The target was the cystatin domain-containing protein of Kalanchoe fedtschenkoi.

Target sequence: MNFKAQFILFLSLFARYVSGYIQDEKLDLNDVPKWIRIKNLQDPHVLTIARFAISQFDMETGSKLRFINVVTGYRQIIEGMNYRLIIRAEDCRAHTATNYEAFVYEQDAKQYKHLMYFRKALDDNSQE

Starting nanobody, numbered sequentially along the chain: QVQLQESGGGLVQAGGSLRLSCAASGNIIGMYSAGWYRQAPGKERELVAGIIGFSRIKYADSVKGRFTISRDNAKNTVYLQMNSLKPEDTAVYYCAVNAYLRGRPFDRELYWGQGTQVTVSS

Predicted structure:
Amino acid sequence: MNFKAQFILFLSLFARYVSGYIQDEKLDLNDVPKWIRIKNLQDPHVLTIARFAISQFDMETGSKLRFINVVTGYRQIIEGMNYRLIIRAEDCRAHTATNYEAFVYEQDAKQYKHLMYFRKALDDNSQE
Amino acid sequence: QVQLQESGGGLVQAGGSLRLSCAASGNIIGMYSAGWYRQAPGKERELVAGIIGFSRIKYADSVKGRFTISRDNAKNTVYLQMNSLKPEDTAVYYCAVNAYLRGRPFDRELYWGQGTQVTVSS
Repeated sequence: MNFKAQFILFLSLFARYVSGYIQDEKLDLNDVPKWIRIKNLQDPHVLTIARFAISQFDMETGSKLRFINVVTGYRQIIEGMNYRLIIRAEDCRAHTATNYEAFVYEQDAKQYKHLMYFRKALDDNSQE
Repeated sequence: QVQLQESGGGLVQAGGSLRLSCAASGNIIGMYSAGWYRQAPGKERELVAGIIGFSRIKYADSVKGRFTISRDNAKNTVYLQMNSLKPEDTAVYYCAVNAYLRGRPFDRELYWGQGTQVTVSS
């Protein structure tokens, strides 16, 4: 290995060491950031996430849900932001209000959102 | 409880390709991270490829440029496209997933598949 190749390899390893973040490769799959409880459920951005979740679910399934309020929620900082919300909404066809569990990923300066999960919430799910 | 179903292994000639799939089912609502490990006889299990979130991807040096990890969040499935296979890639390949679970705000631990054999003949 010539000096240029050794030097490039050394710089790569040094950059990984200085960042610290790159060097912990084998532990990354199991190193999960904490969930943070959302204190202000009326925060305009939280409401935006909740309405996005409902709108996306309606579009994908043909349902017609009317947003009522966010019951509780958590956020998790990863490369963007994960939100897990319990949303109260009315099924306009069944005329029933119930709670739904929603999981939304928001990426890069809040310009991209992805609905990862949306279903009626389970109270204390004995199924699992 | 999350169950991982691996598929796509088998016997292939050197230079060939295989695509491994790992579908997660159960009370899973999403994946935080997923990856593929492999273990050859007499060797320690090693990470081959891992994906965290959407953009954080890592490969073992020995597979860079030949293997590609990807995920399909709608199906809770992770894939490993293996190209330009070498006899040294012969191993049992294990899927591992750190899953988000319905009704539980915290991930628990890494779930593992049973493994699928990949054999690359010279």

Effects on binding were assessed by scoring the interfaces of predicted complexes, so structures and outcomes alike were computational predictions, not measurements.

The first mutant, with valine in place of binder Ile29, leucine in place of Tyr32, glutamate in place of Asp107 and threonine in place of Arg108, scored about level with the starting design, which remained the baseline. In CDR1, Val29 kept target Tyr117 but lost Phe103, while Leu32 gave up target Pro33 and a hydrogen bond to the Asp31 backbone. The binder shifted, and new contacts elsewhere may have offset these losses.

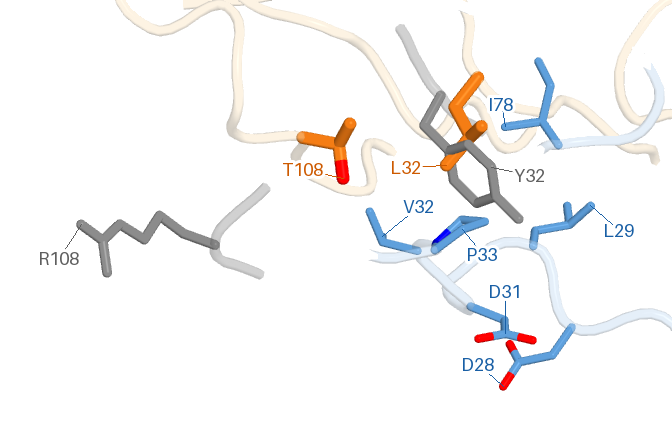
Leucine in place of Tyr32 and threonine in place of Arg108 (old side chains gray, new orange), with target Asp31, Val32, Pro33 and Ile78 (blue). Here and below, any dashes link polar atoms that lie close in one sampled model; the text counts only contacts that most of the models share.

Serine in place of Gly26, aspartate in place of Asn27, leucine in place of Arg56 and aspartate in place of Leu101 together scored below the baseline and were dropped. Of the replaced residues, only Leu101 had made a firm contact, a backbone hydrogen bond to target Arg84. The mutant could not be placed reliably on the target, leaving the cause unresolved.

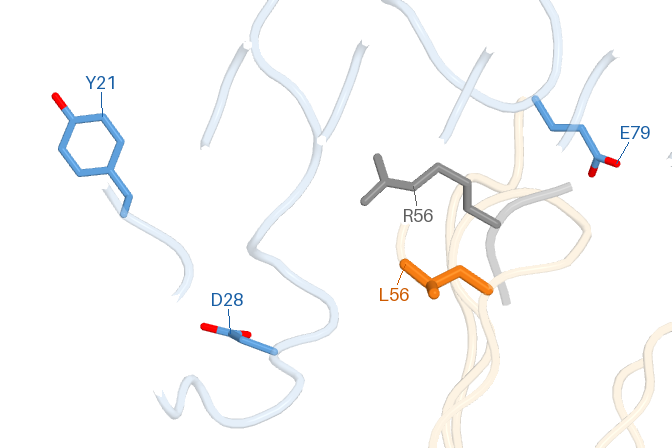
Leucine in place of Arg56, with target Tyr21, Asp28 and Glu79.

A mutant pairing leucine in place of Tyr32 with glutamate in place of Leu110 also scored below the baseline. Its binding geometry was uncertain. Leu110 had rested against target Leu29, where a charged side chain may fit poorly, although neither replacement was tested alone.

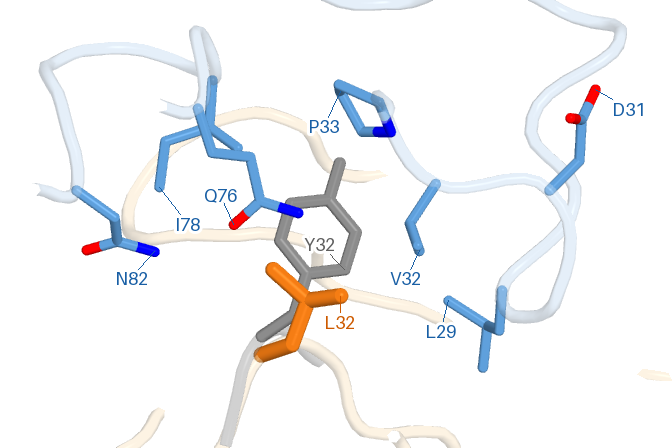
Leucine in place of Tyr32, with target Asp31, Val32, Pro33 and Ile78.

With leucine in place of Ile29, phenylalanine in place of Gly35, isoleucine in place of Tyr100 and valine in place of Arg102, the binder scored far below the baseline. No dependable complex emerged. Tyr100 had hydrogen-bonded to target Gln76 and Asn82, and Arg102 to target Tyr117 and the Lys120 backbone. Aliphatic side chains cannot make such bonds, a plausible cause, though the added bulk at binder position 35 could also have contributed.

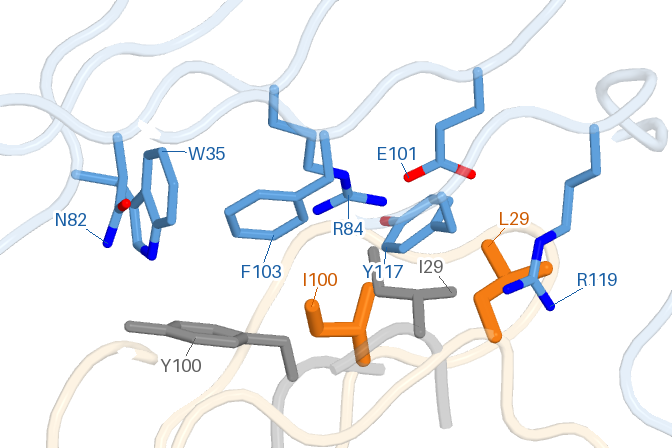
Isoleucine in place of Tyr100 and leucine in place of Ile29, with target Trp35, Asn82, Phe103 and Tyr117.

Lysine in place of Arg56, combined with asparagine in place of Arg108, scored above the baseline, and both were carried forward. Lys56 lay against target Leu27, whereas the arginine had only grazed Glu79. Asn108 made marginal contact with target Asn30, and binder Pro105 lost its packing against target Tyr74. The gain could not be assigned to either replacement.

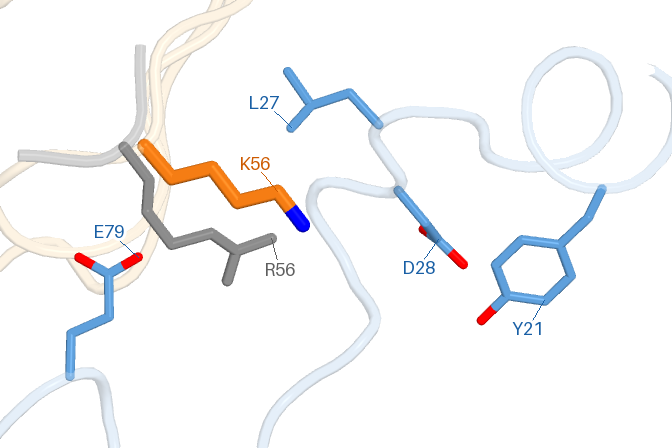
Lysine in place of Arg56, with target Leu27 and Glu79.

Threonine in place of Ile51 and serine in place of Lys56 scored about the same as the new baseline and were not kept. Both CDR2 positions lost touch with target Leu27, but binder Phe54 gained contact with target Ile78, perhaps in compensation.

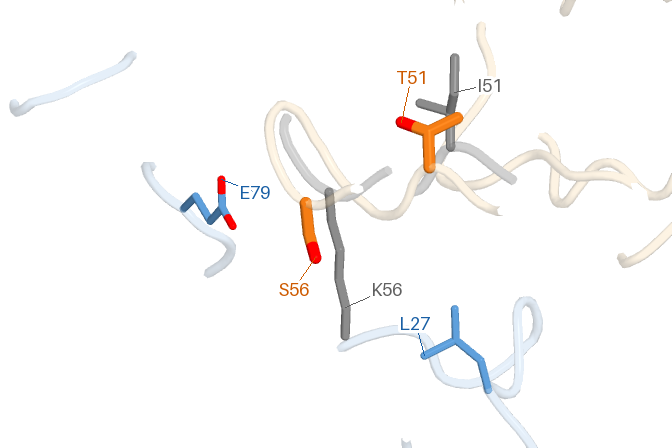
Serine in place of Lys56 and threonine in place of Ile51, with target Leu27 and Glu79.

The next mutant carried leucine in place of Ile28, valine in place of Ile29, phenylalanine in place of Tyr32 and valine in place of Leu110. It scored above the baseline and succeeded it. Phe32 lost the hydrogen bond to the target Asp31 backbone but packed more broadly, against target Leu29, Asp31, Val32, Pro33 and Ile78. This largely nonpolar patch may suit a ring without a hydroxyl, although that replacement was not isolated. Val29 retained target Phe103 and Tyr117, Leu28 made no stable contact, and Val110 only brushed target Asn30.

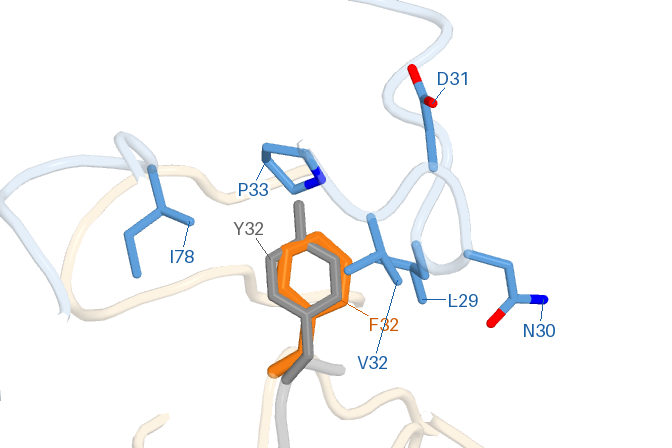
Phenylalanine in place of Tyr32, with target Leu29, Asp31, Val32, Pro33 and Ile78.

Tyrosine in place of Pro105 and proline in place of Phe106 lifted the score above the baseline, and the pair was retained. Binder Tyr105 engaged target Tyr74, whereas Pro105 had made only glancing contacts. Pro106 preserved the packing against target Trp35 and Tyr74 and added Arg84. Because proline restricts the backbone, moving it may have shaped CDR3 to fit this surface better.

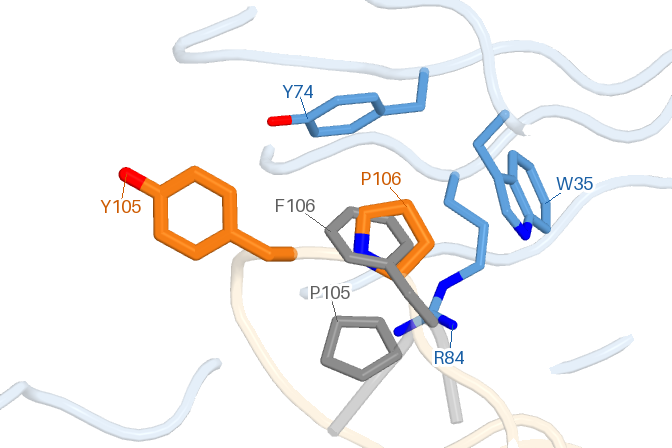
Proline in place of Phe106 and tyrosine in place of Pro105, with target Trp35, Tyr74 and Arg84.

A single replacement, arginine in place of Lys56, scored above the baseline and was adopted. The restored arginine kept the lysine's contacts with target Leu27 and Glu79 and added a salt bridge to Asp24, the likely source of the gain. Arg56 had formed no such bridge in the starting design, so its value appeared to depend on the rest of the binder.

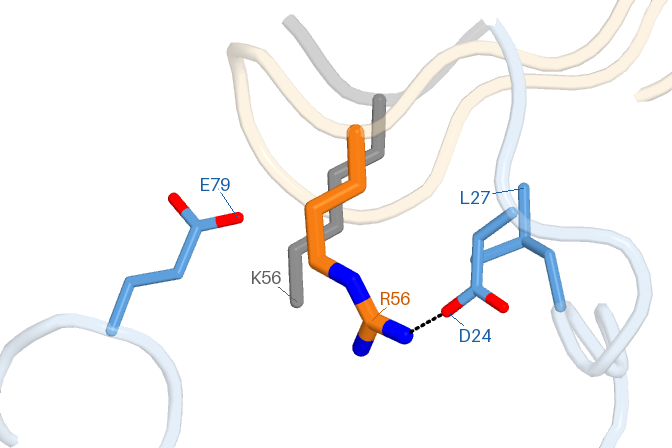
Arginine in place of Lys56, with target Asp24, Leu27 and Glu79.

Isoleucine in place of Phe54, together with alanine in place of Leu101, scored far below this baseline. Ile54 still reached target Tyr105 and added Glu79, but Ala101 lost the backbone hydrogen bond to target Arg84. Despite some gains elsewhere, binder Ser33 and Ile52 no longer packed against target Leu29, nor Arg56 against target Leu27, suggesting a disturbance beyond the replaced sites.

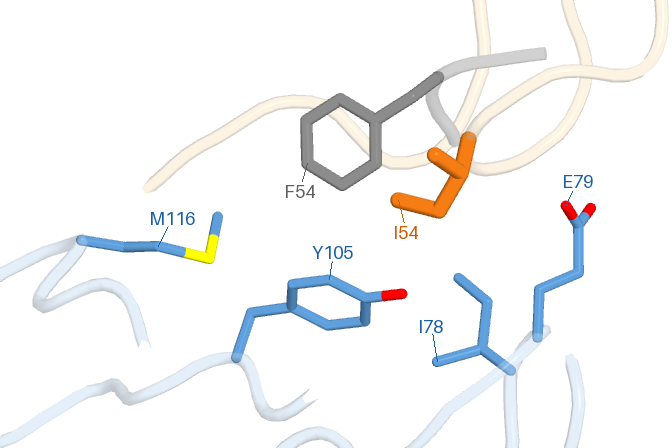
Isoleucine in place of Phe54, with target Ile78, Glu79 and Tyr105.

On its own, serine in place of Gly103 scored below the baseline. The glycine backbone had hydrogen-bonded to target Arg84 and Glu101, and serine made neither bond. Even a small side chain may have prevented the close approach or backbone conformation that glycine allowed.

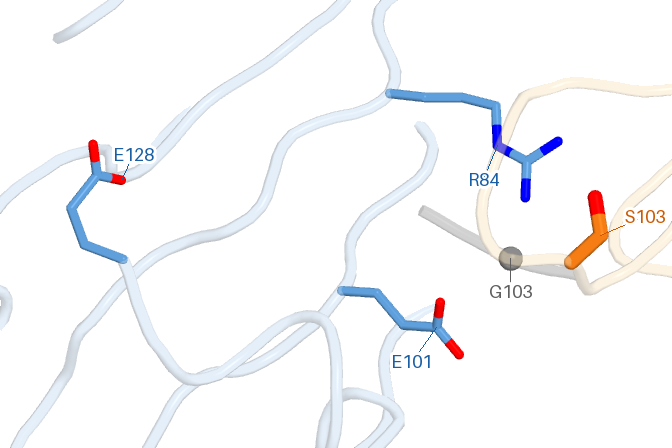
Serine in place of Gly103, with target Arg84 and Glu101.

Tryptophan in place of Pro106 likewise put the score below the baseline. The larger ring kept target Tyr74 but lost Trp35 and Arg84. A backbone hydrogen bond to target Arg84 passed from binder Gly103 to Arg104, which lost its salt bridge to target Asp124. These changes were consistent with proline organizing the loop.

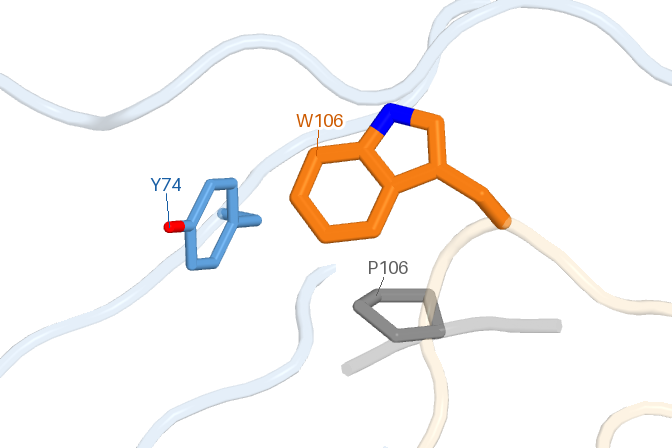
Tryptophan in place of Pro106, with target Tyr74 and the old binder laid onto the new pose.

A mutant combining alanine in place of Ser55, glycine in place of Tyr59, leucine in place of Gly103 and glutamate in place of Asp107 scored far below the baseline. The binder changed position, Ala55 could not hydrogen-bond to target Glu79 as serine had, and Leu103 lost the backbone bonds to target Arg84 and Glu101. This agreed with a preference for Gly103, though the other replacements may have deepened the drop.

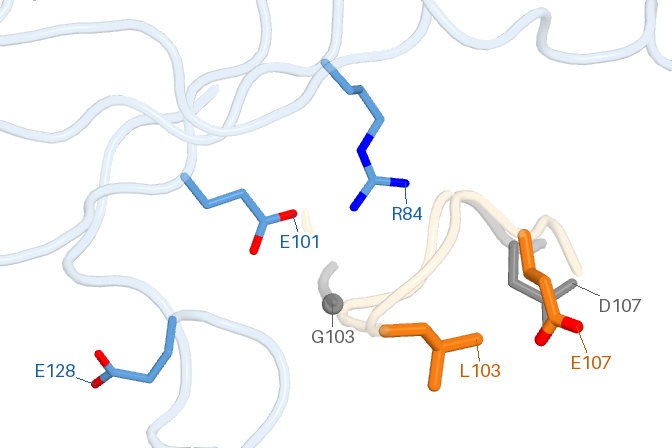
Leucine in place of Gly103 and glutamate in place of Asp107, with target Arg84, Glu101 and Glu128.

With methionine in place of Ile51 and asparagine in place of Tyr100, the score fell below the baseline. Binder position 51 remained peripheral. Asn100 kept target Phe103 but lost the packing against Trp35 and Gln76 and the hydrogen bonds to Gln76 and Asn82. Although polar, it was probably too short to span this site.

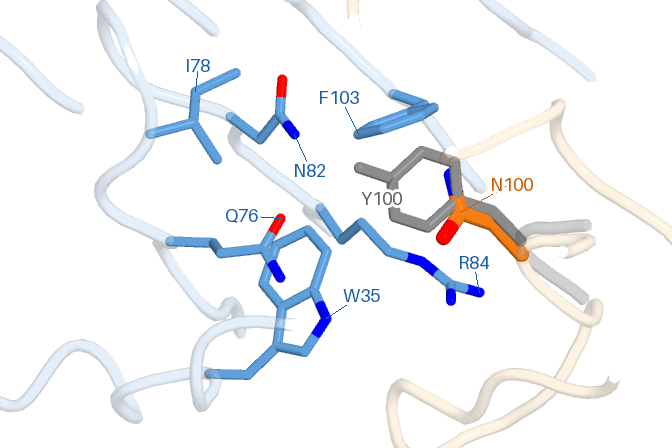
Asparagine in place of Tyr100, with target Trp35, Gln76, Asn82 and Phe103.

Isoleucine in place of Lys58, methionine in place of Leu101, phenylalanine in place of Pro106 and serine in place of Asp107 scored far below the baseline. Ile58 and Met101 preserved their predecessors' contacts, whereas Phe106 lost target Arg84. Binder Phe32, Ile52 and Arg56 also lost packing against target Ile78, Leu29 and Leu27, respectively. Other contacts formed, however, and the size of the drop was not clearly explained.

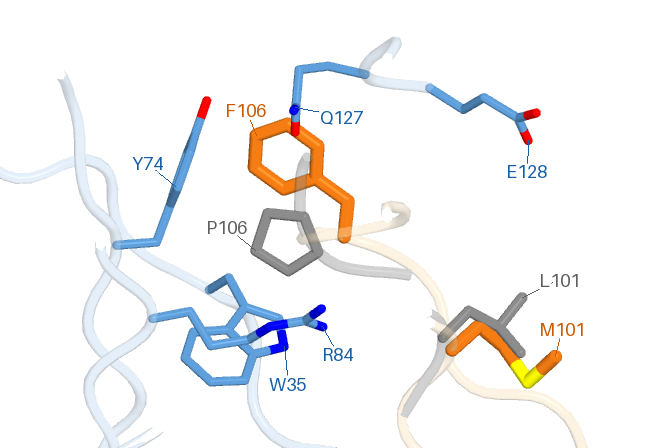
Phenylalanine in place of Pro106 and methionine in place of Leu101, with target Trp35, Tyr74 and Arg84.

The best design overall was the mutant that restored Arg56. It scored far above the start, had a confidently predicted interface, and differed from the starting sequence by Leu28, Val29, Phe32, Tyr105, Pro106, Asn108 and Val110.

Final sequence: QVQLQESGGGLVQAGGSLRLSCAASGNLVGMFSAGWYRQAPGKERELVAGIIGFSRIKYADSVKGRFTISRDNAKNTVYLQMNSLKPEDTAVYYCAVNAYLRGRYPDNEVYWGQGTQVTVSS

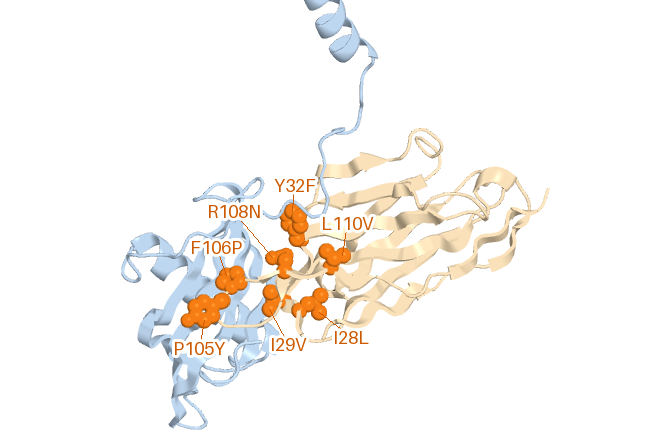
The final complex, with the target pale blue, the binder pale orange and side chains that differ from the start as orange spheres.

The predictions favored an interface carried largely by CDR3. Tyr100 supplied a ring for target Trp35 and Phe103 and a hydroxyl for Gln76 and Asn82. Arg102 and Arg104 offered positive charges to target Glu101 and Asp124, while the backbones of Leu101 and Gly103 held target Arg84. An aromatic residue at binder position 105 followed by proline suited the surface around target Tyr74. In CDR1 and CDR2, the favored design had an aliphatic residue at 29 against target Phe103 and Tyr117, and placed Phe32, Ser33 and Ile52 around target Leu29. Phe54 met target Tyr105, Ser55 bonded to target Glu79, and Arg56 reached target Asp24.

The predictions disfavored adding a side chain at binder position 103 or placing tryptophan at 106. Less certainly, because these replacements arose only in combinations, they also argued against smaller residues at positions 100 to 102, isoleucine at 54 and a negative charge at 110.